# Mutating a nanobody against a Myxococcales activator domain protein

The target is a bacterial transcriptional activator domain-containing protein from unclassified Myxococcales.

Target sequence: MELMRQRNSSVTDLHAQVSDALRLGRVAEALELYERMEKKKPNEPRWSHRKGELLHKMGRDLDAWMAYQRAVELYAAQGFEARAAATAKLMQQLQTHHSA

Starting nanobody, numbered sequentially: QVQLVESGGGLAQAGGSLRLSCAASGRTDWIELMAWFRQPPGKEREFVAAGSWVLDTTYYADSVKGRFTISRDNAKNTVYLQMNSLKPEDTAVYYCAATDFLTPTPPEFYDYWGQGTQVTVSS

In silico complex, binder last:
């Protein structure tokens, strides 16, 4: 019987792990998984955007701002101008709250 | 690929109730949040309500708070919108939408949309 080649974790597998971690309240694990997804798909803005959402929900607004900024850069680079603009508004809302 | 099918729309009198359903099928394990949007006649699509699958959190537009309730049945991959105390201004096409973002976002961030169900509220 020939040994089957094992596949590396895919984005689909990591996505399921993030969902499980979030359902179990394992926020630190979910953040680590988002960072792994960003490394596997560096041109995909979705993971930086979702990381920003989680960080904002945790009250870590400066970290959320940085994650959203990365997402805006990626959306703009790929011609998703409406998404870039909407995400930039989220960033501005975080700065306004901080400045108050 | 995900398919969303709305049902439960129709005609109601002011003060009445309707219950909308949105059944999701396909790769539903990718869905993190489902939402209802509506498009009133001659107006842009607007957010109504959303429920997060993973954060167990619900969200409502101010115009519907206290009147509408979003809920879900995980076994059926279905989300519901219970609409009470209906007003003529609730007249719209109601759309179900799904995203893998964690919180309500503008419509541009929803990857899957249903075809819509008409709700008409007469005075």
């Amino acid at each position: 019987m020939e040994l089957m080649r094992q596949r590396n974790s895919s984005v689909t597998d990591l996505h399921a792990q993030v969902s499980d971690a979030l359902r179990l309240g394992r926020v630190a694990e979910a953040l680590e998984l988002y960072e792994r997804m960003e490394k596997k798909k560096p041109n995909e803005p979705r993971w930086s955007h979702r990381k920003g959402e989680l960080l904002h929900k945790m009250g870590r607004d400066l970290d959320a701002w940085m994650a959203y900024q990365r997402a805006v850069e990626l959306y703009a680079a790929q011609g998703f101008e409406a998404r870039a603009a909407a995400t930039a508004k989220l960033m501005q809302q975080l700065q306004t709250h901080h400045s108050a | 690929q995900v398919q969303l099918v709305e049902s439960g729309g129709g005609l109601a009198q002011a003060g009445g109730s309707l219950r909308l359903s949105c059944a999701a099928s396909g790769r539903t394990d990718w869905i993190e949040l489902m939402a209802w949007f509506r498009q009133p006649p001659g107006k842009e699509r607007e957010f109504v309500a959303a429920g997060s699958w993973v954060l167990d959190t619900t969200y409502y537009a101010d115009s519907v708070k206290g009147r509408f309730t979003i809920s879900r049945d995980n076994a059926k991959n279905t989300v519901y919108l219970q609409m009470n105390s209906l007003k003529p201004e609730d007249t719209a096409v109601y759309y179900c939408a799904a995203t893998d973002f964690l919180t309500p976002t503008p419509p541009e961030f929803y990857d899957y949309w249903g075809q819509g169900t008409q709700v008409t509220v007469s005075s």

Every structure and outcome here comes from computation, and no affinity has been measured.

## Design 1: L102->R

The binder's CDR3 residue L102 rests against target L22 and E53, with a backbone hydrogen bond to E53. Is L102->R predicted to weaken binding?

Result: Yes, greatly, and no reliable pose emerges. A charged side chain probably suits the nonpolar surface of L22 poorly.

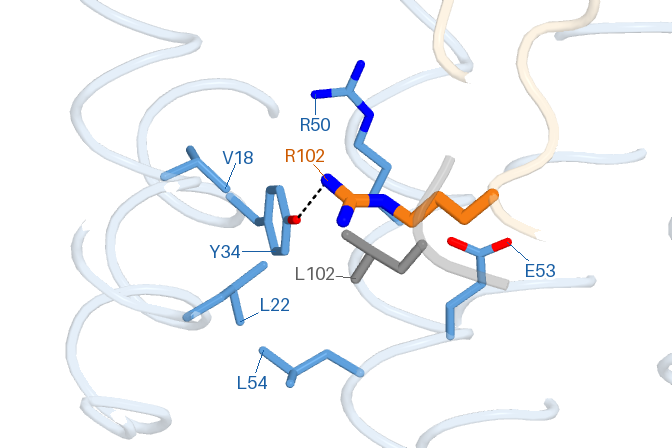
L102->R near target L22 and E53, with the old side chain gray, the new one orange and target residues blue. Throughout, dashed lines are the polar contacts of just the one model drawn; some don't hold up in repeat predictions, and the text doesn't count them.

## Design 2: D29->L

D29 in CDR1 has no consistent target contact. After D29->L, how well should the nanobody bind?

Result: Probably about as well as before. Leucine only grazes target H15, apparently burying too little surface to matter.

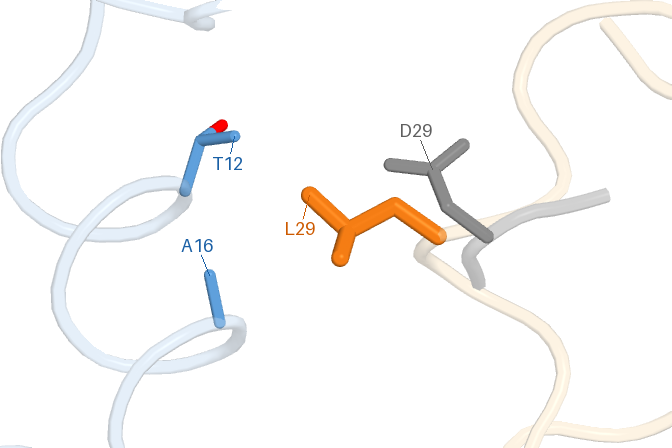
D29->L with target T12 and A16.

## Design 3: L102->E

Does predicted affinity rise or fall when L102->E replaces the leucine touching target L22 and E53?

Result: It falls sharply, and the pose is uncertain. Glutamate may repel E53, but the losses with both charges suggest a need for hydrophobic packing.

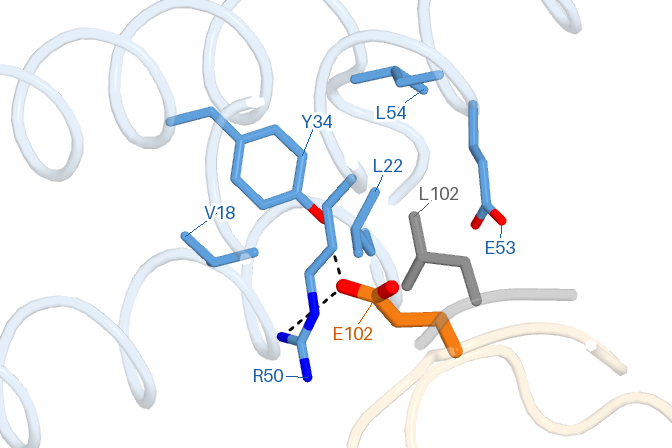
L102->E with target L22, R50 and E53.

## Design 4: D100->N and F109->V

In CDR3, D100 forms salt bridges with target R46 and R50, while F109 lies against target H49, Y75, R83 and A86. Is the double mutant expected to bind worse than the baseline?

Result: Yes. N100 loses both salt bridges, and V109 retains only target R83. Lost charge, lost bulk or both could be responsible.

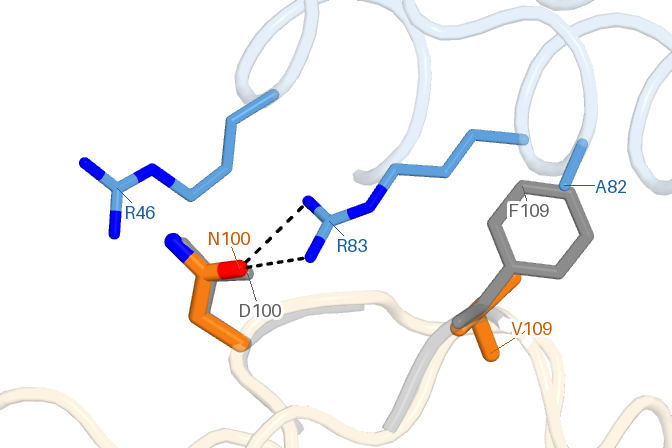
D100->N and F109->V near target R46, A82 and R83, with the old binder overlaid on the new pose.

## Design 5: W30->G and E32->D

In CDR1, W30 covers target T12 and H15, while E32 hydrogen-bonds to target S19 and pairs with R50. How does binding fare after both mutations?

Result: It is predicted to stay similar. G30 hardly reaches H15, but D32 keeps both polar links and adds a hydrogen bond to H15, possibly compensating.

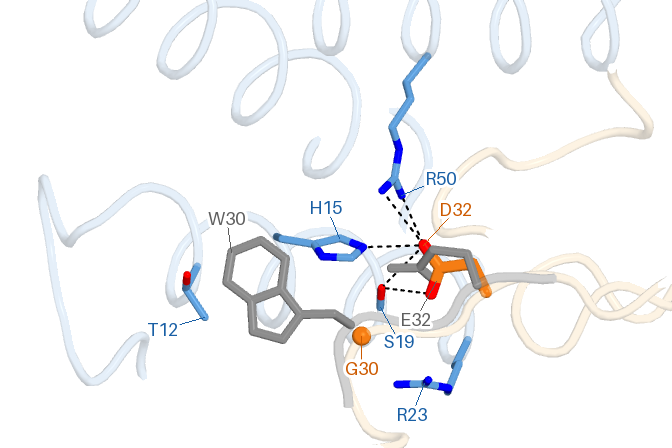
W30->G and E32->D with target T12, H15, S19 and R50.

## Design 6: F101->H

F101 in CDR3 sits among target R46, H49, R50 and E53. Does F101->H gain or lose predicted affinity?

Result: Neither. Histidine touches H49 and hydrogen-bonds to E53, while the binder's T103 loses its bonds to E53. The exchange may roughly balance.

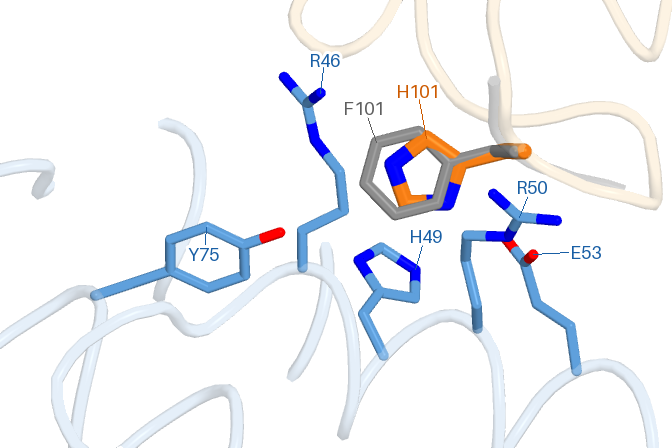
F101->H with target R46, H49, R50 and E53.

## Design 7: E32->D

E32->D alone shortens the acid linked to target S19 and R50. Is this a weaker binder in the model?

Result: No, it is about the same. Aspartate keeps the R50 salt bridge and hydrogen-bonds to target H15 instead of S19. With design 5, this suggests the binder's W30 ring is dispensable here.

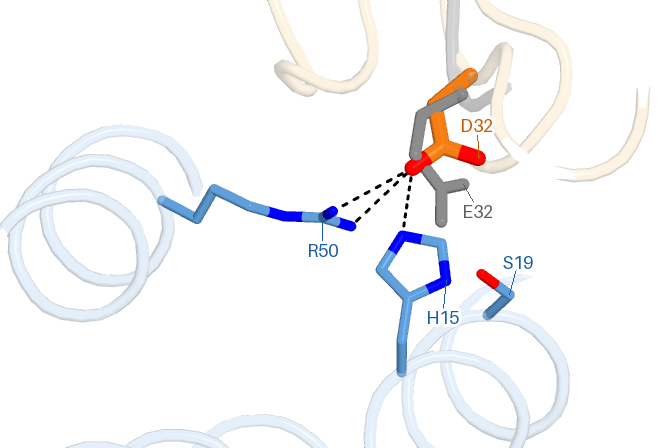
E32->D with target H15, S19 and R50.

## Design 8: R27->H

R27 in CDR1 makes no lasting target contact. How well should the nanobody bind after R27->H?

Result: Probably much as before. Histidine finds no steady partner either, which likely explains the indifference, although binder L102 loses contact with target L22.

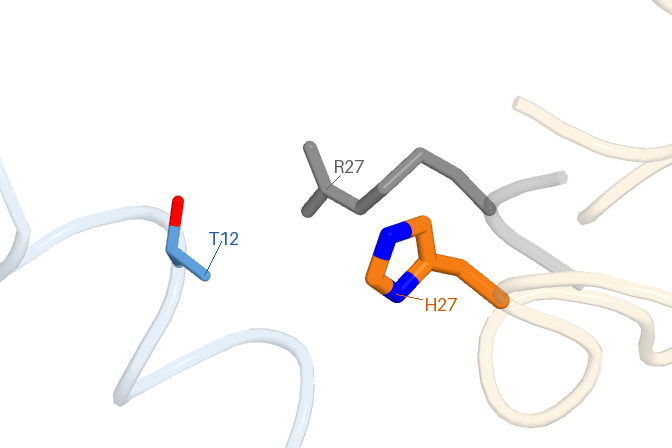
R27->H with target T12.

## Design 9: E32->L and P107->K

E32 engages target S19 and R50, whereas P107 in CDR3 has no regular contact. Do these mutations raise or lower predicted affinity?

Result: They raise it, and both enter the baseline. L32 brushes target S19 and Y34, and K107 has no steady partner. Binder W53 gains a backbone hydrogen bond to target R23, and binder D100 a hydrogen bond to target H15. A small repositioning may help, but neither mutation can be credited alone.

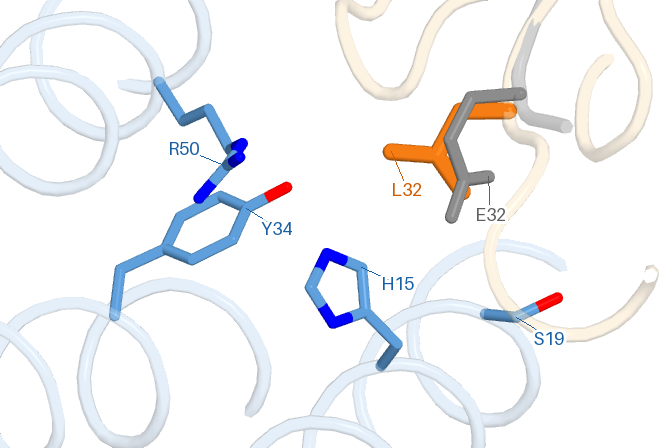
E32->L with target H15, S19, Y34 and R50.

## Design 10: F101->K

F101 still meets target R46, H49, R50 and E53. Is F101->K expected to bind worse than the baseline?

Result: No, about equally. Lysine touches H49 and E53 but brings positive charge near R46, which loses its salt bridge to binder D111. New CDR1 contacts may offset this.

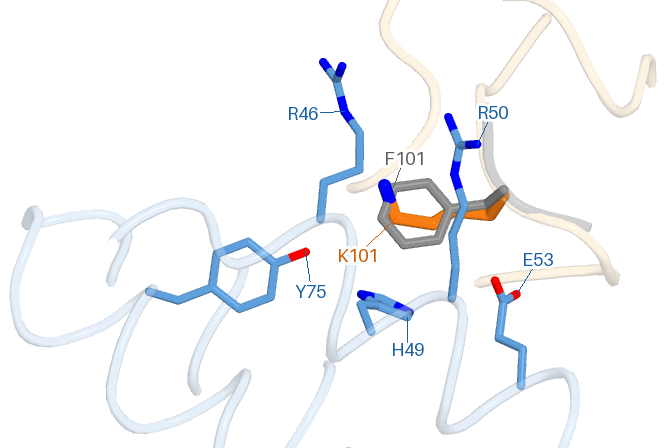
F101->K with target R46, H49 and E53.

## Design 11: F101->L

F101->L removes the aromatic ring from among target R46, H49, R50 and E53. How well should this version bind?

Result: Probably better, and it becomes the baseline. Leucine keeps all those contacts, and binder T99 gains a hydrogen bond to R46. A smaller nonpolar side chain seems to fit more comfortably.

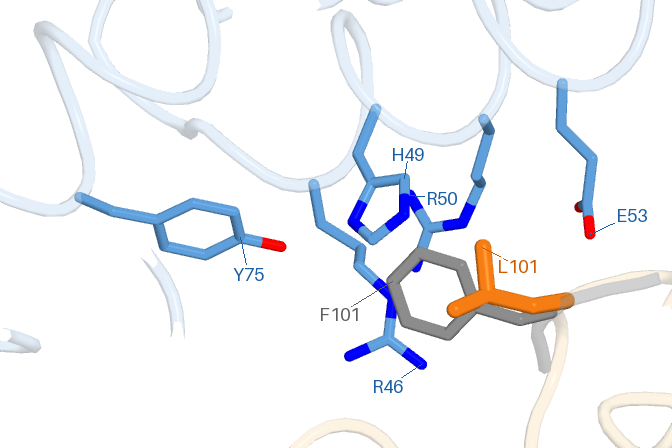
F101->L with target R46, H49, R50 and E53.

## Design 12: L101->Y

L101 nestles against target R46, H49, R50 and E53. Does L101->Y gain or lose predicted affinity?

Result: It loses affinity. Tyrosine hydrogen-bonds to target Y75 but leaves R46, which also loses its bonds to binder T99, F109 and D111. The ring may disturb this network.

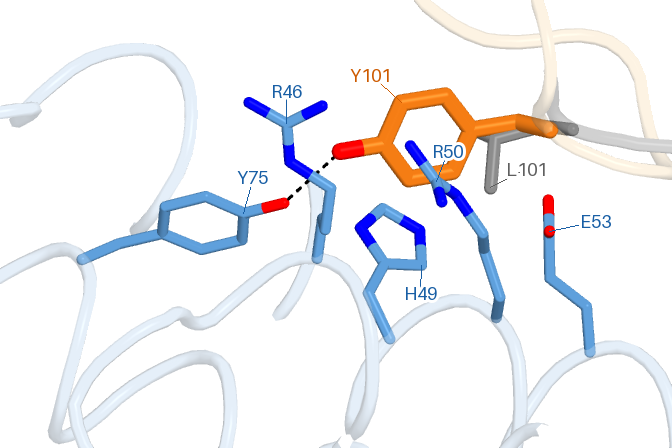
L101->Y with target R46, H49, E53 and Y75.

## Design 13: F109->L

F109 now touches target H49, Y75, R83, A86 and T87, with its backbone bonded to R46. Is F109->L predicted to weaken binding?

Result: No, binding stays similar. Leucine gives up H49 and T87 but keeps the rest, apparently covering enough of the patch.

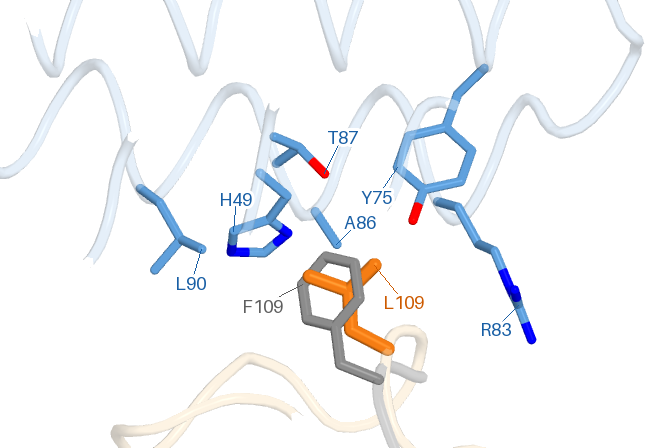
F109->L with target H49, Y75, R83, A86 and T87.

## Design 14: F109->Y

F109->Y adds a hydroxyl to the ring lying against target H49, Y75, R83, A86 and T87. What happens to binding?

Result: It is predicted to improve, and tyrosine joins the baseline. Y109 contacts target H49, R83 and L90 and hydrogen-bonds to T87. That bond plausibly helps outweigh the lost backbone bond to target R46.

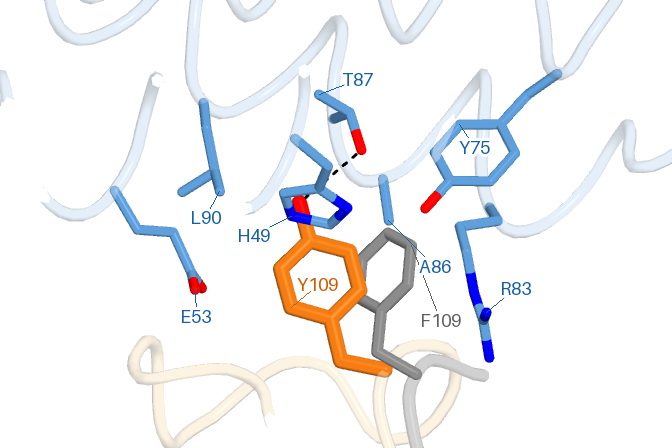
F109->Y with target H49, R83, T87 and L90.

## Design 15: L101->F

In this baseline, L101 touches target R46, H49 and E53. Does restoring phenylalanine raise or lower predicted affinity?

Result: It lowers it greatly. F101 adds target R50, while binder V54, L55 and E108 each lose a contact. The ring may shift the nanobody, but the contacts do not explain so large a drop.

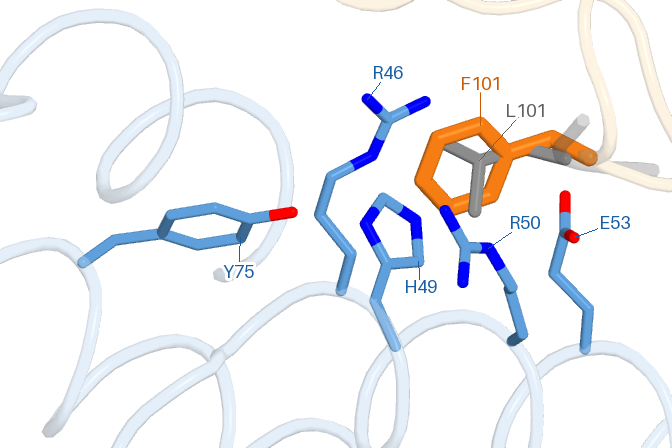
L101->F with target R46, H49, R50 and E53.

## Design 16: W30->S and Y109->F

W30 leans on target H15, while Y109 touches target H49, R83 and L90 and bonds to T87. Is the double mutant expected to bind worse?

Result: Yes. S30 still touches H15, while F109 returns to target Y75 and A86 without the T87 bond. Design 14 suggests the missing hydroxyl matters, though W30->S may contribute.

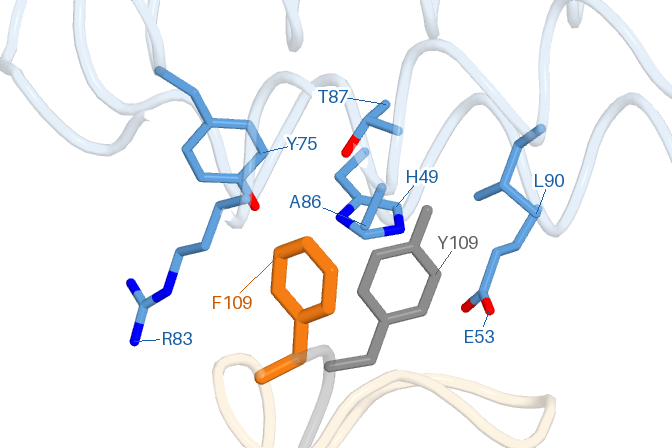
Y109->F with target Y75, A86, T87 and L90.

## What does this target want from a binder?

Design 14 is the best overall, carrying E32->L, F101->L, P107->K and F109->Y. Its interface is confidently modelled, and it is predicted to bind far better than the start.

Final sequence: QVQLVESGGGLAQAGGSLRLSCAASGRTDWILLMAWFRQPPGKEREFVAAGSWVLDTTYYADSVKGRFTISRDNAKNTVYLQMNSLKPEDTAVYYCAATDLLTPTPKEYYDYWGQGTQVTVSS

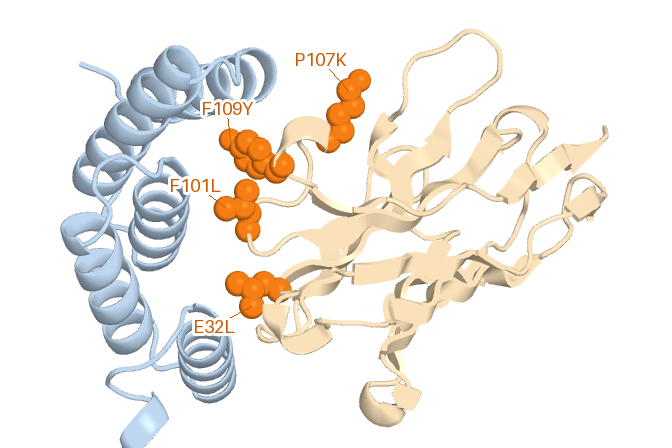
The final complex, with the target pale blue, the binder pale orange and mutated side chains as orange spheres.

The predictions favor an interface carried by CDR3. Binder position 101 prefers compact, nonpolar leucine among target R46, H49 and E53. Position 102 favors leucine over either charge tried, with its backbone and binder T103 bonding to target E53. Position 109 does best with tyrosine, which packs against target H49, R83 and L90 while bonding to T87.

Binder acids D100 and D111 complement target R46, R50 and R83, though neither is tested alone. Binder L32, V54 and L55 cover target L22, while positions 27 and 29 tolerate the mutations tried.

The predictions argue against charge at 102, phenylalanine or tyrosine in place of L101, and neutralizing D100 while shrinking 109 to valine.